# Mutating a nanobody against a Pseudoalteromonas porin

The starting design was a nanobody (VHH) modeled against the β-strands of a Pseudoalteromonas porin, on a surface where aromatic side chains lie among many acidic ones.

Target sequence: MKALSLIGLLFYSGFSMANSHEVSVGFGEFLEIEDGFLGVQYRHYLTELENDGTPYGLQGYLQKSNNFSVGGFKNDDWHLYQADAEFFIGRDWRVAVDVTQFRDDSALFTATRDTIALVQVGRFVSENMQLGVTLIGERSEFDNYGVDERDTETAIAPFFRYTEIDNGVGWDVKMQKVAADIDFWQIHAGYYLAKNWQISASARLREDDFDQSVVELQTDYWFSSQSALKFGIGSALDDGGINTITLIYTQRF

Starting nanobody: EVQLVESGGGLVQAGGSLRLSCAASGFLVRIMSMTWYRQAPGKEREWVAAINGGGSGEYADSVKGRFTISRDNSKNTVYLQMNSLKPEDTAVYYCNVLRIGADGTLELYWGQGTQVTVSS

The two are predicted to dock like this:
Amino acid sequence: MKALSLIGLLFYSGFSMANSHEVSVGFGEFLEIEDGFLGVQYRHYLTELENDGTPYGLQGYLQKSNNFSVGGFKNDDWHLYQADAEFFIGRDWRVAVDVTQFRDDSALFTATRDTIALVQVGRFVSENMQLGVTLIGERSEFDNYGVDERDTETAIAPFFRYTEIDNGVGWDVKMQKVAADIDFWQIHAGYYLAKNWQISASARLREDDFDQSVVELQTDYWFSSQSALKFGIGSALDDGGINTITLIYTQRF
Amino acid sequence: EVQLVESGGGLVQAGGSLRLSCAASGFLVRIMSMTWYRQAPGKEREWVAAINGGGSGEYADSVKGRFTISRDNSKNTVYLQMNSLKPEDTAVYYCNVLRIGADGTLELYWGQGTQVTVSS
């Protein structure tokens, strides 16, 4: 009984038995430069998630639960902070916001911040299909011994998402085209083998140079309705080798 | 998306000099921290030099005092001035950058490289 952790006590029925909180801990590495990093994230679902036979990893989207998260990644040289929120408005609309900030920690009297904000507005045109647009803004700030420099850039990306799940099995496919100086596609295709198991692939495909495209393969396995492990590998198409790895543990309560 | 293009490589006699350029472009282009690596045939990539956002350079011991890294923010370009070149400096030189991609994730970007050959 003394071995029961405080986390275990929080999951007991006295805490509502609701699936409305998530904590994730992750590790990743850029293998080509042997640069490893660690991260943590907290997510809150404003409407409790129900175990209704739909995939655990997609319940927030399928049940249209408004949610937000905060988190970050770091190593000795940098920090990355992230916050996001997802809102389902009425029956037909979705708005998502993501803000990410990268900070270079290598110099005490010079500071570099790169902040990107994504605002996605989508409409459900059927039970299985969402169409919309992502608005992208990036602001770079640099302080060099009291001399401020900054730059702001924007872009727009029409997007498409198709989701069809039957008895915990099926597809979740996302696509968008970023319209910028160099156009590129972002594609994610997830397949749920069961409610507790997803295999997925992601790609960034450059229209001007397909060989510079990047792909990622992932598997997301839920040991229960509350605990999951996600593993991923990434590669550049012109290299053919493994360039990145990620490992993420998620605990829902 | 970020694109990195190295240029300025070539054949040079020992004791000579070359200036490499790494031009960055793409969606939301910026140089945060830029790093030069090199790879000789049959060897792993070796870190050479880095420039942070403040313009401060760091160097591997093997090139310290001979190489200088610099940046022109108006051209979104980083330079590697290589002086007193040795045959051991023969390699393909790559630049890279670590920055946020358009999907908000942290990504590592490489150029295609430029060949430097130092004859004895």

Residues are numbered sequentially along each chain, not by an antibody scheme. CDR3 supplied much of the interface: its Leu98, Leu106 and Leu108 covered a hydrophobic patch formed by target Phe30, Ile33, Trp78, Leu80 and Phe102, while its Arg99 and Glu107 paired with target Glu138 and Arg204. CDR1 and several framework residues added further contacts. All structures and changes in binding described here came from computation, not measurement. Each round mutated the template, meaning the best design up to that point.

## 1. Ala102→Leu

When Ala102→Leu was modeled in CDR3, the complex was destabilized. Alanine had rested against target Phe184, but the leucine variant could not be placed reliably, leaving no contacts to explain the loss. The starting design remained the template.

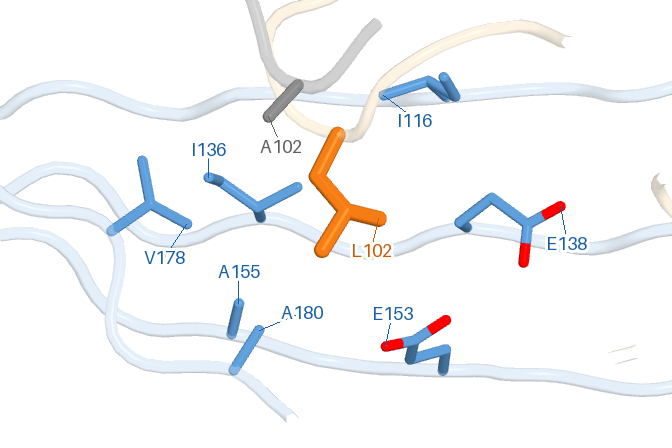
Ala102→Leu, with the old side chain in gray, the new one in orange, and target residues including Ile136, Glu153 and Val178 in blue. Here and below, any dashes link polar atoms that lie close in one sampled model; the text follows the consensus of the predictions, so the two can differ.

## 2. Leu28→Lys and Leu98→Lys

Predicted affinity after Leu28→Lys in CDR1 and Leu98→Lys in CDR3 stood above that of the template. Leu28 had lacked a steady partner, whereas Lys28 formed a salt bridge with target Asp151. Lys98 gave up target Phe30 but stayed against Trp78 and Phe102 and paired with Asp35. Binder Ile31 also picked up target Glu149.

Lysine can lay its hydrocarbon stem on aromatic rings while its tip reaches an acid, which plausibly suited this surface. Neither mutation was tested alone, and both were carried forward.

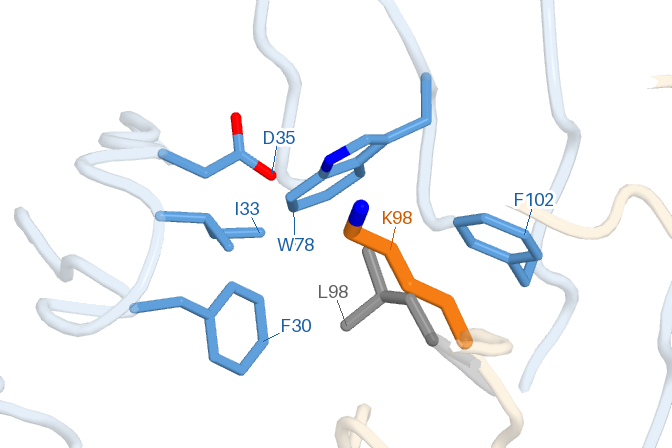
Leu98→Lys among target Phe30, Asp35, Trp78 and Phe102.

## 3. Glu107→Arg

What Glu107→Arg did, in the prediction, was boost binding. This CDR3 mutation replaced a salt bridge to target Arg204 with two positive charges close together, so the direct contacts do not explain the gain. One possibility is that the largely acidic surface favored a more positive binder overall. Arg107 joined the template.

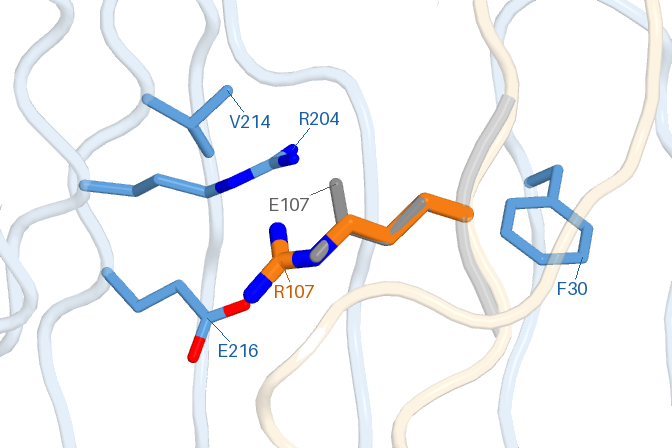
Glu107→Arg near target Arg204, Val214 and Glu216.

## 4. Arg30→Pro and Ser33→Asp

Modeling Arg30→Pro and Ser33→Asp together in CDR1 greatly destabilized the complex. Arg30 had formed a salt bridge with target Glu149, and Ser33 had grazed target Asp104 and Thr112. The variant had no dependable pose. Losing the bridge, constraining the backbone with proline or placing an acid beside Asp104 could each have hurt. Neither mutation was kept.

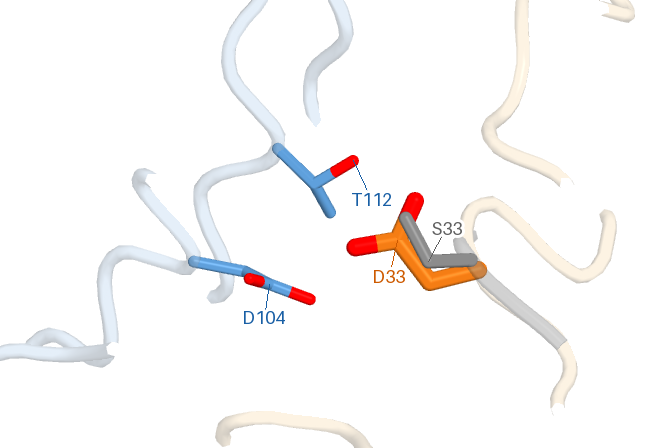
Ser33→Asp beside target Asp104 and Thr112, with the variant laid onto the earlier design's pose.

## 5. Arg107→Tyr

After Arg107→Tyr, computed affinity fell below the template's. Tyrosine packed against target Arg204 without the charge repulsion, and binder Ala102 and Asp103 gained contacts with target Val178 and Gln186, although binder Ile100 lost its packing on target Asp114. Arginine was retained, and its advantage over both an acidic and a neutral residue suggests that positive charge mattered here.

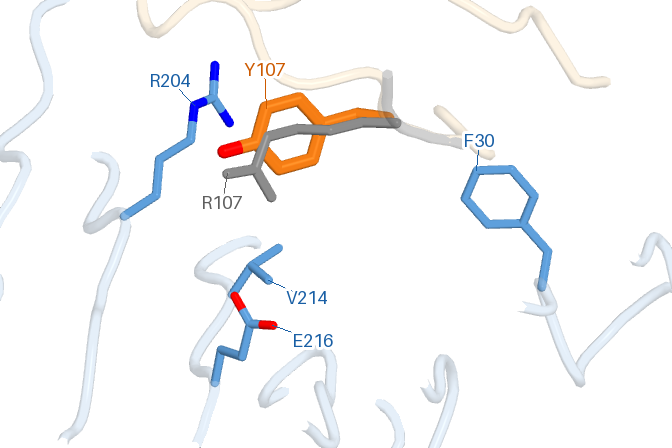
Arg107→Tyr with target Phe30, Arg204 and Glu216.

## 6. Leu108→Val

The predicted effect of Leu108→Val in CDR3 was to reduce binding. Leucine had touched both Phe30 and Ile33 of the target, while valine reached only Phe30. Elsewhere, binder Lys28 lost its salt bridge to target Asp151. Valine was probably too short to span the hydrophobic pair, and Leu108 stayed.

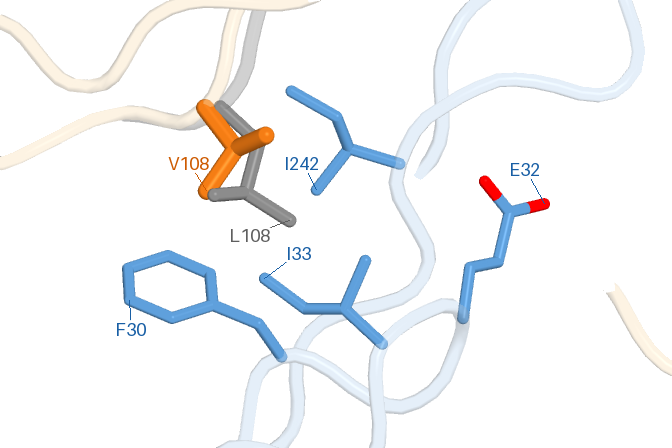
Leu108→Val near target Phe30, Glu32 and Ile33.

## 7. Leu108→Asn

With Leu108→Asn, the modeled complex was severely destabilized. No trustworthy pose emerged, but a polar amide would be a poor substitute for leucine against target Phe30 and Ile33. Together with the milder loss from valine, this suggests that the position needed both reach and hydrophobicity. The template was unchanged.

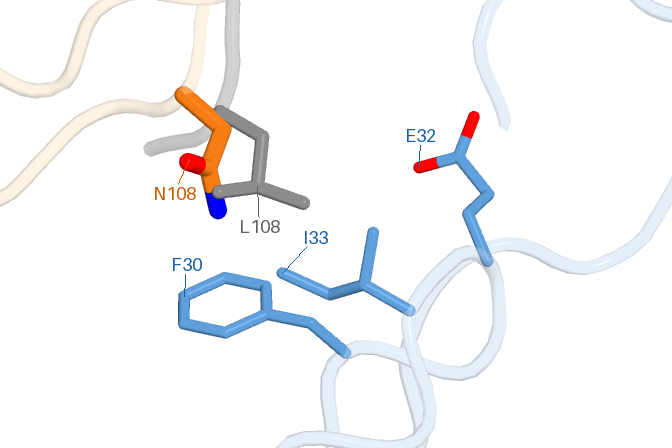
Leu108→Asn by target Phe30, Glu32 and Ile33, with the variant superimposed on the earlier design's pose.

## 8. Ala102→Leu

Expected affinity after Ala102→Leu, now made in the current template, rose above that template's. Leucine kept the contact with target Phe184 and extended to Ile136 and Glu153. Its CDR3 neighbor Asp103 settled against target Phe184 and Gln186 and formed a salt bridge with Arg204. These gains apparently outweighed losing binder Lys28's bridge to target Asp151 and binder Arg99's hydrogen bond to target Ser140.

Leu102 was kept. The same mutation had fared worse in round 1, so its value evidently depended on one or more of the mutations adopted since.

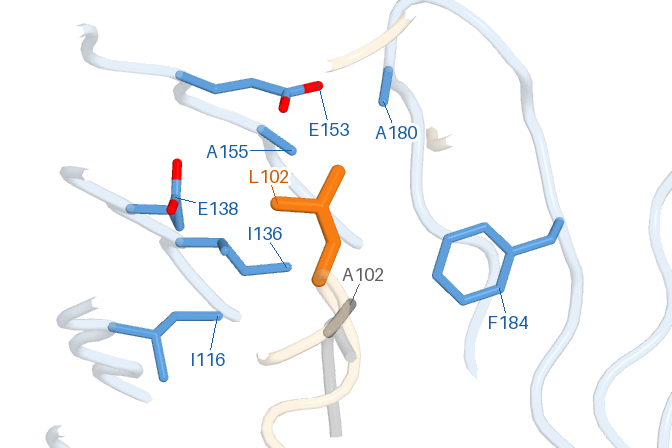
Ala102→Leu among target Ile136, Glu153 and Phe184.

## 9. Lys98→His

What Lys98→His did was sharply reduce predicted binding. Lysine had combined a salt bridge to target Asp35 with packing on Trp78 and Phe102, and the histidine variant could not be positioned with confidence. Being rigid, polar and mostly uncharged, histidine may have offered neither lysine's charge nor the original leucine's hydrophobic fit. Lys98 remained.

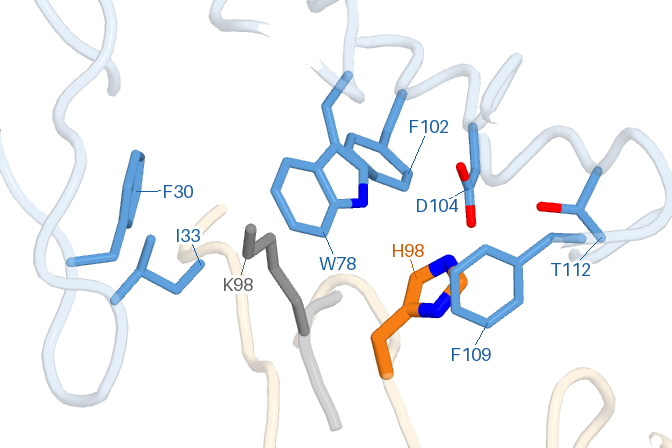
Lys98→His with target Phe30, Trp78 and Phe102.

## 10. Leu106→Phe

When Leu106→Phe was modeled in CDR3, the complex became far less stable. Leucine had nestled among target Phe30, Trp78, Leu80 and Phe102. The variant's placement was uncertain, but a larger, flat ring may not have fitted a site that leucine already filled. The mutation was dropped.

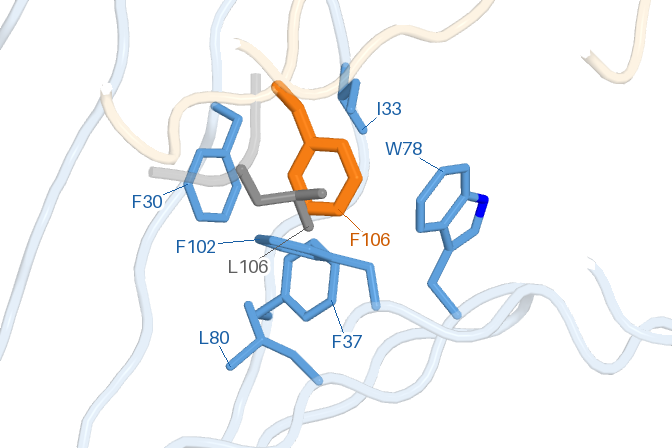
Leu106→Phe amid target Phe30, Trp78, Leu80 and Phe102.

## 11. Gly101→Met

Computed affinity after Gly101→Met stood far below the template's. This CDR3 glycine had only brushed target Ile116, and the variant gave no reliable pose, so contacts say little about the cause. The loop may have needed glycine's backbone freedom or lacked room for a side chain. Gly101 was retained.

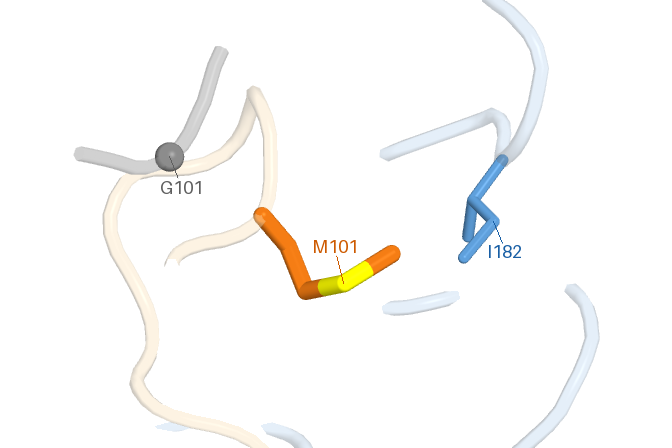
Gly101→Met shown with target Ile182.

## 12. Ile31→Pro and Gly54→Arg

Together, Ile31→Pro in CDR1 and Gly54→Arg in CDR2 greatly reduced predicted binding. Ile31 had made a backbone hydrogen bond to target Thr112 and lain across Ser140 to Phe142 and Glu149 to Asp151, whereas proline merely skimmed Phe142. Gly54 had hardly reached target Phe142, while Arg54 hydrogen-bonded to target Thr110 and packed against it and Tyr145.

Binder Arg30 gained target Phe142, but Ile100, Leu102 and Asp103 in CDR3 all lost interactions. Removing isoleucine's broad footprint is a plausible cause, although the pair was never separated. Both mutations were discarded.

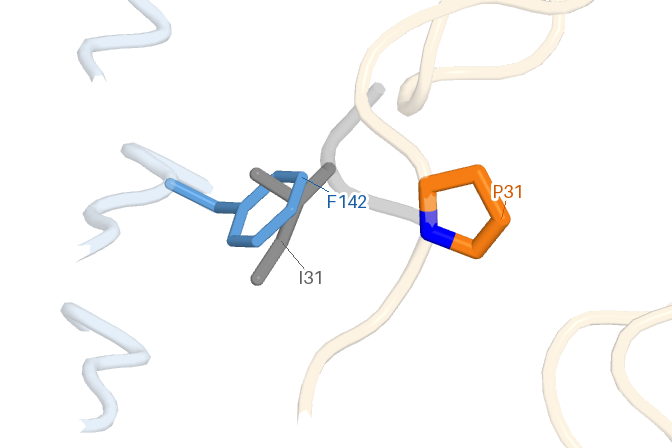
Ile31→Pro beside target Phe142, with the old binder laid onto the new pose.

## 13. Arg99→Lys

Arg99→Lys in CDR3 stabilized the modeled complex. Lysine preserved arginine's salt bridges to target Asp114 and Glu138 and added packing against Asp114. Binder Arg45 also paired with target Glu32, and binder Lys98 reached target Phe30. The smaller charged group may have let the interface seat more closely. Lys99 entered the template.

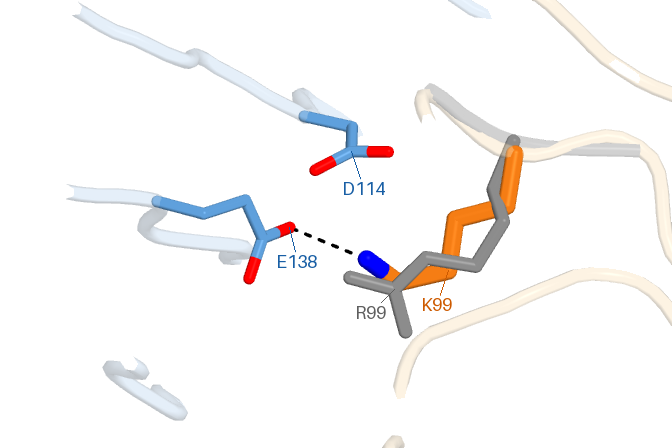
Arg99→Lys with target Asp114 and Glu138.

## 14. Asp103→Tyr

Predicted affinity after Asp103→Tyr was lower than the template's. Aspartate had packed on target Phe184 and Gln186 and paired with Arg204, but tyrosine made only a backbone hydrogen bond to Gln186. Binder Leu102 gained target Ala155, while binder Glu1 and Arg107 lost their packing on target Phe184 and Arg204, respectively. A small acid seems to have suited this basic spot, and Asp103 stayed.

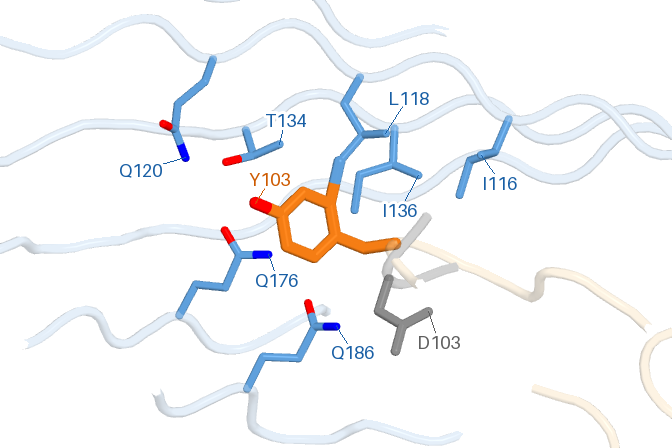
Asp103→Tyr near target Leu118, Ile136 and Gln186.

## 15. Met32→Arg

What Met32→Arg did in CDR1 was cut computed binding steeply. Arginine kept the contact with target Thr112, gained a salt bridge to Asp114 and a hydrogen bond to Ser140, and lost methionine's packing on Phe102. Next door, binder Ile31 came away from target Glu141, Arg150 and Asp151. The new polar bonds probably could not repay the lost packing, especially as binder Lys99 already paired with Asp114. Met32 was kept.

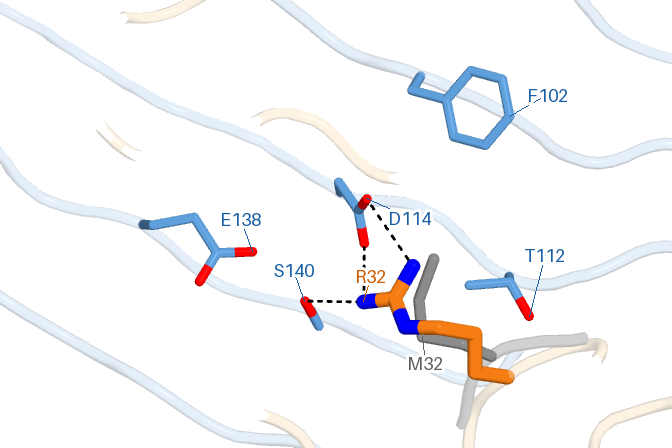
Met32→Arg among target Phe102, Thr112, Asp114 and Ser140.

## The best design and what the target favors

The best design came from round 13. It carried Leu28→Lys, Leu98→Lys, Arg99→Lys, Ala102→Leu and Glu107→Arg, had a confidently modeled interface, and was predicted to bind far better than the start.

Final nanobody: EVQLVESGGGLVQAGGSLRLSCAASGFKVRIMSMTWYRQAPGKEREWVAAINGGGSGEYADSVKGRFTISRDNSKNTVYLQMNSLKPEDTAVYYCNVKKIGLDGTLRLYWGQGTQVTVSS

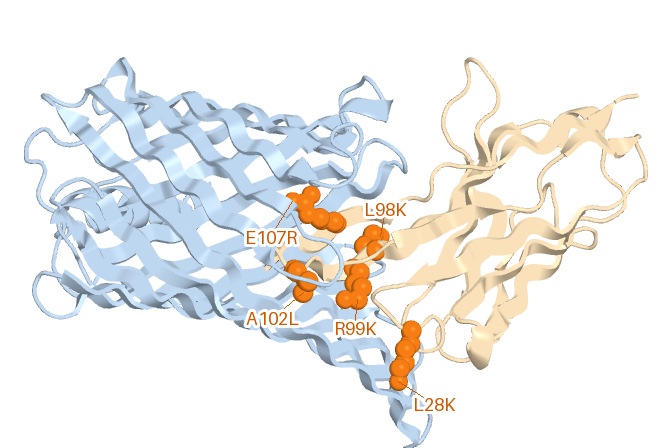
The whole final complex, with the target in pale blue, the binder in pale orange and side chains that differ from the start as orange spheres.

The predictions favored a closely fitted hydrophobic center: binder Leu106 among target Phe30, Trp78, Leu80 and Phe102, binder Leu108 across target Phe30 and Ile33, and binder Met32 and Ile100 against target Phe102. Ile31 gave CDR1 a broad footprint, and binder Leu102 reached target Ile136 and Phe184, helping only after other mutations were in place.

Around that center they favored positive charge, with binder Lys28 near target Glu149 and Asp151, Lys98 at target Asp35, Lys99 at target Asp114 and Glu138, and Arg107 despite its proximity to target Arg204. An acid was preferred at binder position 103, where it paired with Arg204.

They argued against shorter or polar residues at binder position 108, rings at 98, 103, 106 and 107, a long side chain at 101, and both proline-containing pairs. Added charge was also disfavored at position 32, where a new salt bridge came at the expense of established packing.